Design review of a nanobody against a Xanthomonas glyoxalase

The starting design is a 113-residue nanobody that sits against strands and loops of a Xanthomonas glyoxalase, mainly through CDR2 and CDR3. All structures and outcomes here are computed rather than measured, so real binding may differ.

Target sequence, possibly one domain of the protein: MPPGKQLQRTNAISVALNVDDNLEAERVYAALADGGQGQLPIAATFWAERFGVCTDRFGVQWLVNSRYRSP

Starting design: QVQLVESGGGLVQPGRSLRLSCAASGYTLGELSEAWYRQAPGKQRELVASIINGDMIYYADSVKGRFTISRDNGKNTVYLQMNSLKPEDTAVYYCNVGFNQYWGQGTQVTVSS

In silico complex, binder last:
């Protein structure tokens, strides 16, 4: 359960968000990064079909993934 | 104030082994990602091995079975054990943590007769 649901203002807040559908993960990432900063642009990676990292305009870091790849 | 210090590179003959180390200070490993990338002259930087979310380990196809990534939480250090080295492994190897957030300065690995 992600911390920070209650308007906490810290740079230590990181939230993991799983969105299995690849296109929806891309759309969610774009919405979160709007007004913020991309750290790792969402893309296919070794570990997930889509994965990206951004910080939103409130300083919350988001890790957005679609399906993780099994070993 | 975050520092990543790579070490363990060098010149070795094909078939030999090297162990790279990346010691982190100002940043605690084990929660997001720890990875090794490499870049050969004239080529794009490529992912070699990664530990994702503390425990999911992935390798590039070109190194599977020869390279092993590991982390020692007590020493806050990530390692790359490189066995059966080949000339095509020649590159600068970079430590990366936090999903691109921090990069080391790189250590040269040269595999040559």
């Amino acid at each position: 359960m992600p911390p920070g649901k209650q308007l906490q203002r810290t740079n230590a807040i990181s939230v993991a968000l799983n969105v299995d559908d690849n296109l929806e993960a891309e759309r969610v990432y774009a919405a979160l990064a709007d007004g913020g900063q991309g750290q790792l642009p969402i893309a296919a990676t070794f570990w997930a079909e889509r994965f990206g990292v951004c910080t939103d305009r409130f300083g919350v870091q988001w890790l957005v993934n679609s399906r993780y790849r099994s070993p | 104030q975050v520092q990543l210090v790579e070490s363990g590179g060098g010149l070795v003959q094909p078939g030999r082994s090297l162990r790279l180390s990346c010691a982190a200070s100002g940043y605690t490993l084990g929660e997001l990602s720890e990875a090794w990338y490499r870049q050969a002259p004239g080529k794009q930087r490529e992912l070699v091995a990664s530990i994702i979310n503390g425990d999911m380990i992935y390798y590039a196809d070109s190194v599977k079975g020869r390279f092993t990534i590991s982390r020692d939480n007590g020493k806050n250090t990530v390692y790359l054990q490189m066995n059966s080295l080949k000339p095509e492994d020649t590159a600068v190897y970079y430590c990366n943590v936090g999903f691109n957030q921090y990069w080391g300065q790189g250590t040269q690995v040269t595999v040559s007769s």

Numbering runs sequentially along each chain, not by an antibody scheme. In CDR3, Phe99 lies among the target's Leu40, Trp47, Phe51, Val53 and Leu63, while its backbone and that of Gly98 hydrogen-bond to target Gln39. CDR2 covers the target's loop residues Phe46, Trp47, Tyr68 and Arg69. The binder's Leu32 meets target Leu63, and its framework Leu47 meets target Phe46.

The first variant is Ile52→Phe + Met56→Tyr, at CDR2 positions resting on target Trp47 and Tyr68, respectively. It scores below the starting design. No reliable pose emerges, so crowding by the added rings is only a possible explanation.

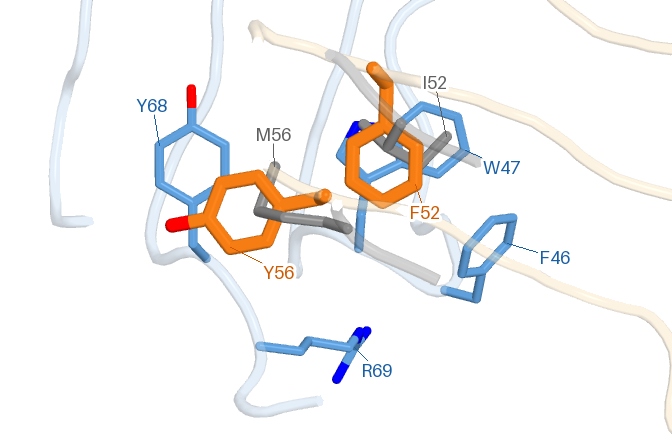
Ile52→Phe + Met56→Tyr near target Phe46, Trp47, Tyr68 and Arg69, with old side chains gray, new ones orange and target residues blue. Here and below, any dashes link polar atoms that lie close in one sampled model; the discussion ignores those that don't recur across predictions.

Tyr58→Val + Phe99→Tyr alters the CDR3 phenylalanine and a CDR2 tyrosine that lies against target Phe46, Trp47 and Arg69, hydrogen-bonding to the Arg69 backbone. The result is a predicted loss, with an uncertain pose. Removing a ring or putting a hydroxyl into nonpolar surroundings could each be costly.

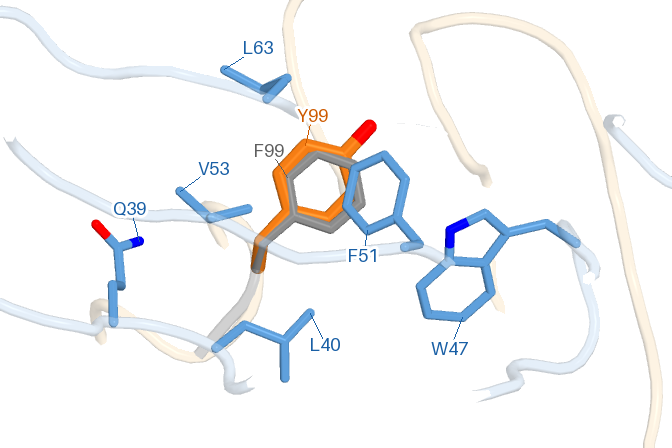
Phe99→Tyr, laid onto the earlier pose, among target Gln39, Leu40, Trp47, Phe51, Val53 and Leu63.

Tyr59→Trp enlarges a CDR2 residue that only grazes target Phe46. It scores about level with the starting design, which is retained. Its placement is uncertain, but the outcome fits a peripheral position.

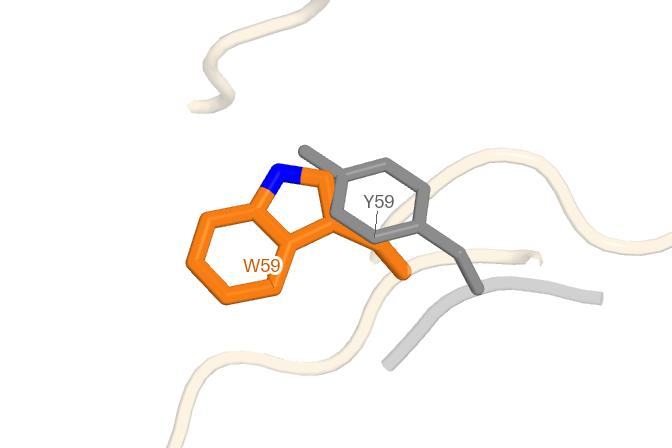
Tyr59→Trp, with no target residue close enough to draw.

Ile52→Val + Gly98→Asp trims the side chain on target Trp47 and adds one where the binder's backbone bonds to target Gln39. The calculation favors the pair, which becomes the best design so far. Val52 still meets Trp47. Asp98 keeps the backbone bond and adds a salt bridge to target Arg9 and hydrogen bonds to target Gln39 and Gln61. A carboxylate plausibly suits this polar patch, though neither substitution is tested alone.

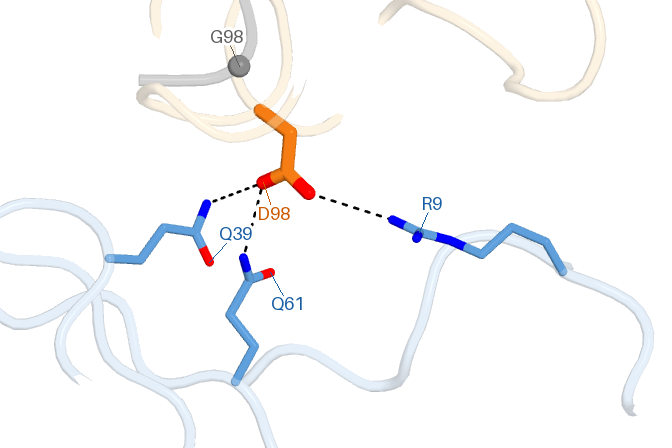
Gly98→Asp with target Arg9, Gln39 and Gln61.

Tyr102→Thr shrinks a CDR3 residue in marginal contact with target Arg9. This is a poorer predicted binder than the best design so far. It has no dependable pose, and so faint a contact does not explain the loss.

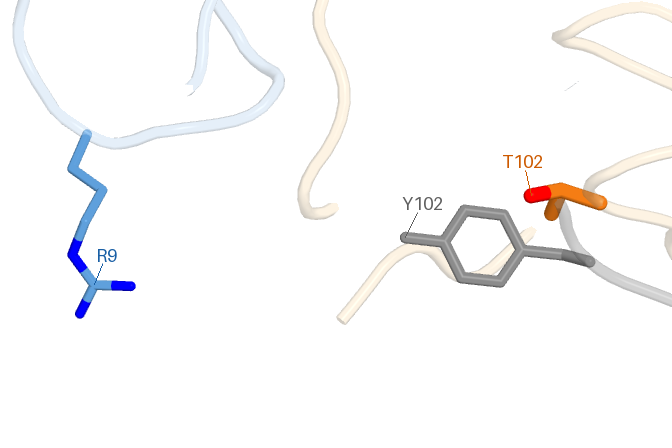
Tyr102→Thr beside target Arg9.

Val52→Met lengthens the side chain resting on target Trp47 and is disfavored by the calculation. The new contacts are unresolved. Since isoleucine and valine both fit here, the site may prefer a compact, beta-branched shape.

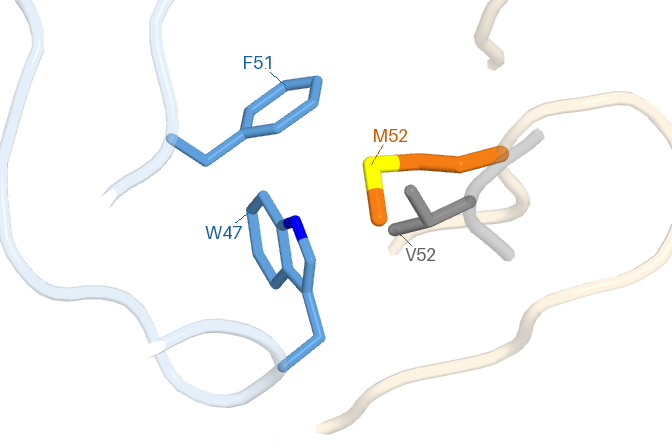
Val52→Met near target Trp47 and Phe51.

Leu32→Thr + Tyr59→Leu changes the CDR1 contact with target Leu63 and the tyrosine that brushes target Phe46. A large predicted loss follows, without a trustworthy pose. Shorter, more polar threonine may cover Leu63 poorly, although losing the ring at binder position 59 could also matter.

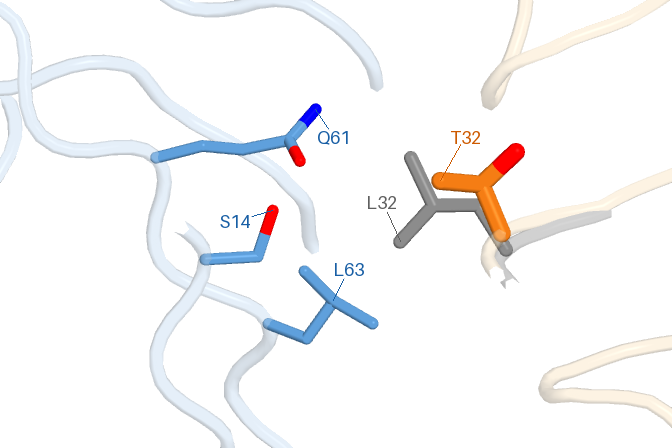
Leu32→Thr, laid onto the earlier pose, near target Ser14, Gln61 and Leu63.

In Tyr27→Leu + Tyr58→Trp, the first tyrosine, in CDR1, lies against target Arg9. The second now touches target Phe46, Trp47 and Pro71 and bonds to the Arg69 backbone. The variant scores below the best design so far and cannot be placed reliably. Either tyrosine's contacts may be missed.

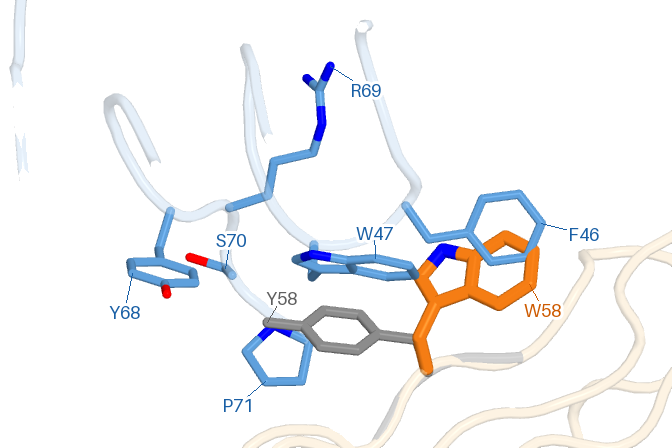
Tyr58→Trp, laid onto the earlier pose, near target Phe46, Trp47 and Tyr68 through Pro71.

Asn53→Arg + Tyr58→Leu replaces the CDR2 side chains that hydrogen-bond to target Tyr68 and the Arg69 backbone. The calculation strongly disfavors it. With the pose unresolved, the loss of those bonds and the arrival of a bulky charge are both candidate causes.

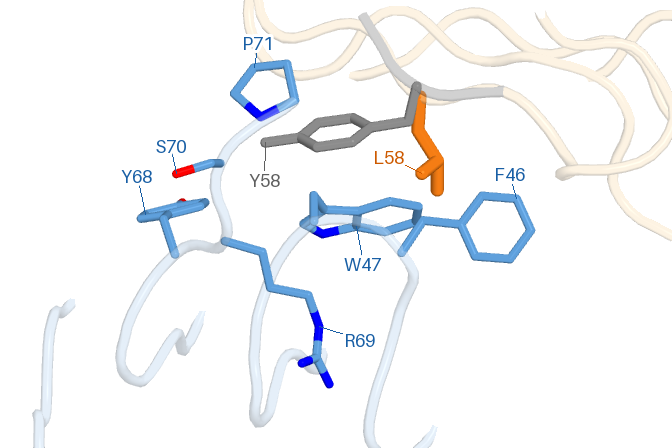
Tyr58→Leu, laid onto the earlier pose, near target Phe46, Trp47 and Tyr68 through Pro71.

Tyr58→Met changes only the tyrosine on target Phe46, Trp47 and Pro71. It brings a predicted loss and no clear pose. Methionine is hydrophobic but has neither ring nor hydroxyl, suggesting that tyrosine's shape and its bond to target Arg69 matter in this arrangement.

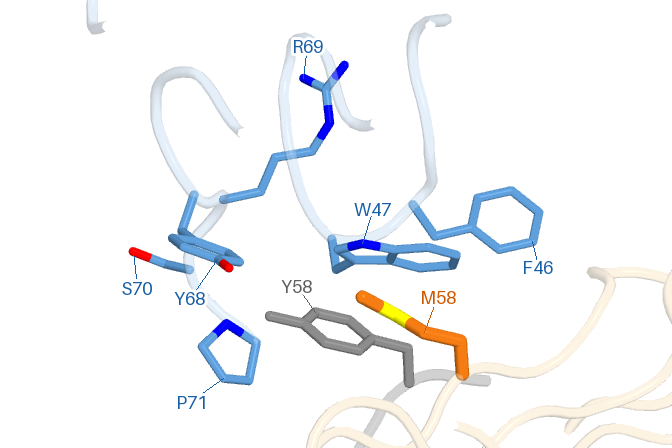
Tyr58→Met near target Phe46, Trp47 and Tyr68 through Pro71.

Thr28→Tyr + Val52→Leu alters a CDR1 residue with no consistent target contact and the valine on target Trp47. The variant is a poorer predicted binder. Its contacts are uncertain, but the result is compatible with a preference for beta branching at position 52.

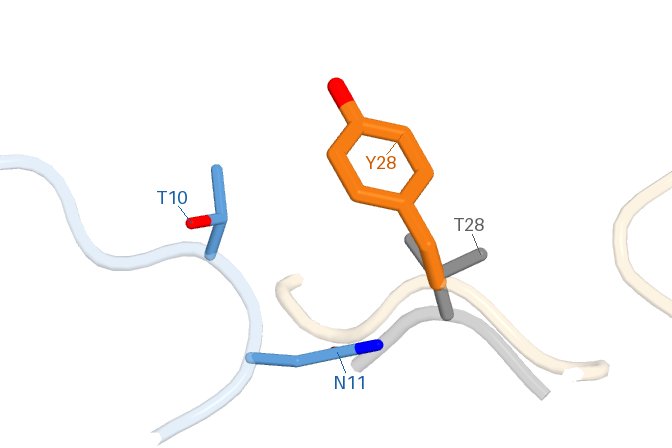
Thr28→Tyr near target Thr10 and Asn11.

Asn100→Thr changes a CDR3 residue that lightly touches target Gln39 and Leu40. It scores far below the best design so far, with no settled pose. The contacts do not account for this; asparagine may support the loop shape that presents the binder's Asp98 and Phe99.

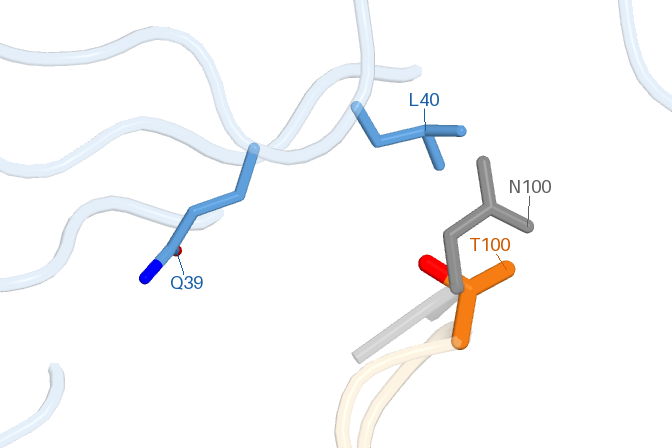
Asn100→Thr beside target Gln39 and Leu40.

Val52→Leu + Met56→Glu replaces the residues on target Trp47 and Tyr68. The predicted loss is large, and the binder's placement is unclear. A carboxylate could be costly to bury among these aromatic residues, though leucine may share the blame.

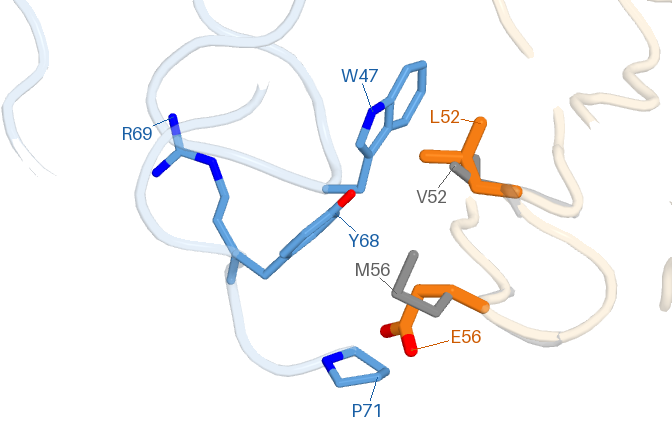
Val52→Leu + Met56→Glu, laid onto the earlier pose, near target Trp47, Tyr68, Arg69 and Pro71.

Asn53→Leu puts a nonpolar side chain where asparagine hydrogen-bonds to target Tyr68. It gives a predicted gain and is carried forward. Leu53 rests against Tyr68 and the pose shifts, bringing binder Val52 onto target Phe46 and binder Met56 onto target Trp47. The binder's Leu47 leaves Phe46, and its Tyr58 loses both Trp47 and the bond to target Arg69. Better hydrophobic packing appears to outweigh these losses.

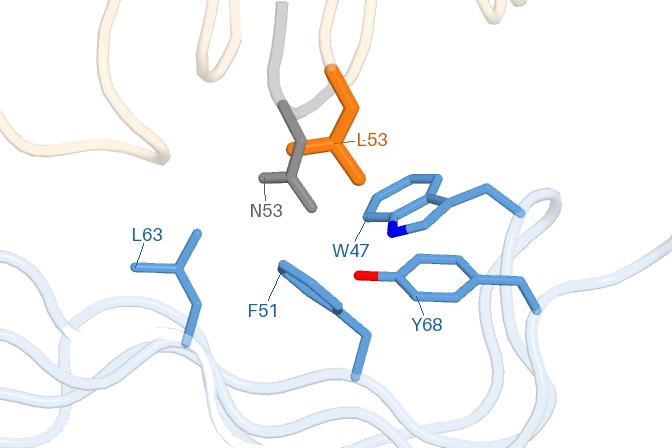
Asn53→Leu with target Trp47, Phe51, Leu63 and Tyr68.

Val52→Phe + Leu53→Phe enlarges the valine on target Phe46 and Trp47 and the leucine on target Tyr68. The calculation disfavors the pair. The binder adopts a different pose, with Phe52 on target Gln39, Leu40 and Val53, and Phe53 on target Trp47 and Phe51. CDR2 thus takes over surface previously covered by CDR3, perhaps because the rings do not fit the earlier arrangement.

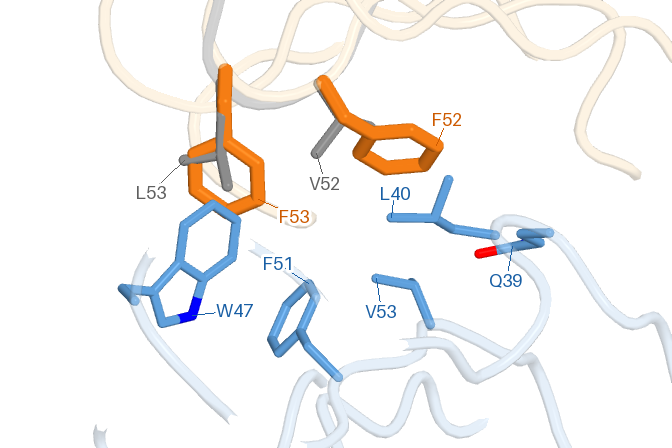
Val52→Phe + Leu53→Phe, with the old binder laid onto the new pose, near target Gln39, Leu40, Trp47, Phe51 and Val53.

Gly26→His + Met56→Trp changes a CDR1 glycine without a stable target contact and the methionine now on target Trp47. The variant scores far above the best design so far, and both substitutions are kept. His26 only skims target Thr10, whereas Trp56 spreads across target Phe46, Trp47, Tyr68 and Pro71 and hydrogen-bonds to the Arg69 backbone. The broad indole, with its NH donor, is a plausible explanation, but no variant separates the two substitutions.

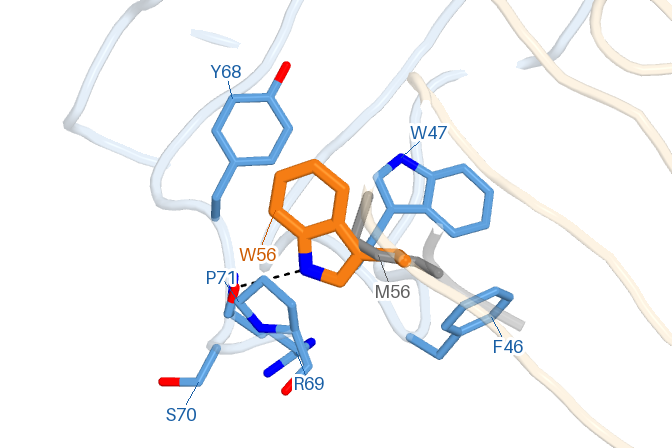
Met56→Trp with target Phe46, Trp47 and Tyr68 through Pro71.

The best design overall carries Gly26→His + Ile52→Val + Asn53→Leu + Met56→Trp + Gly98→Asp. It is a far better predicted binder than the start, and its interface is modelled with moderate confidence.

Final design: QVQLVESGGGLVQPGRSLRLSCAASHYTLGELSEAWYRQAPGKQRELVASIVLGDWIYYADSVKGRFTISRDNGKNTVYLQMNSLKPEDTAVYYCNVDFNQYWGQGTQVTVSS

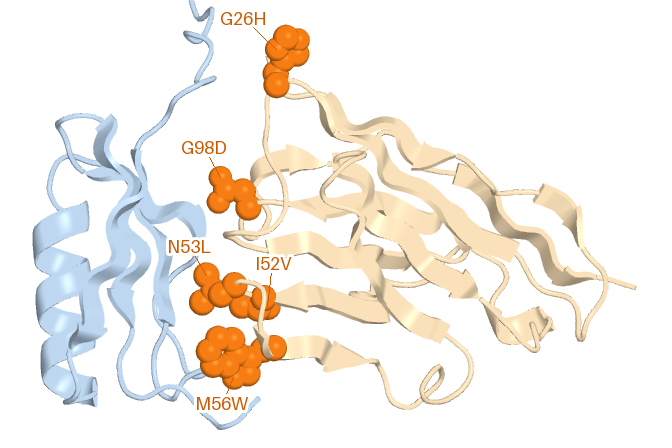
The final complex, with the target pale blue, the binder pale orange and side chains that differ from the start as orange spheres.

The predictions favor a hydrophobic CDR2 over the target's aromatic loops: a compact, beta-branched residue at 52 against Phe46 and Trp47, leucine at 53 against Tyr68, and tryptophan at 56 spanning both loops and bonding to the Arg69 backbone. Binder Tyr58 remains on target Phe46, and binder Leu32 covers target Leu63. In CDR3 they favor phenylalanine at 99 on target Leu40, Trp47, Phe51 and Val53, beside aspartate at 98 bonding to target Gln39 and Gln61. The salt bridge to Arg9 is absent from the final model, in which binder Gln101 also touches Gln39.

Single substitutions argue against methionine at binder positions 52 or 58 and threonine at 100 or 102, although all were tried before the pose shifted. Paired substitutions suggest, less firmly, avoiding leucine or phenylalanine at 52, charge at 53 or 56, and added polarity at 32 or 99.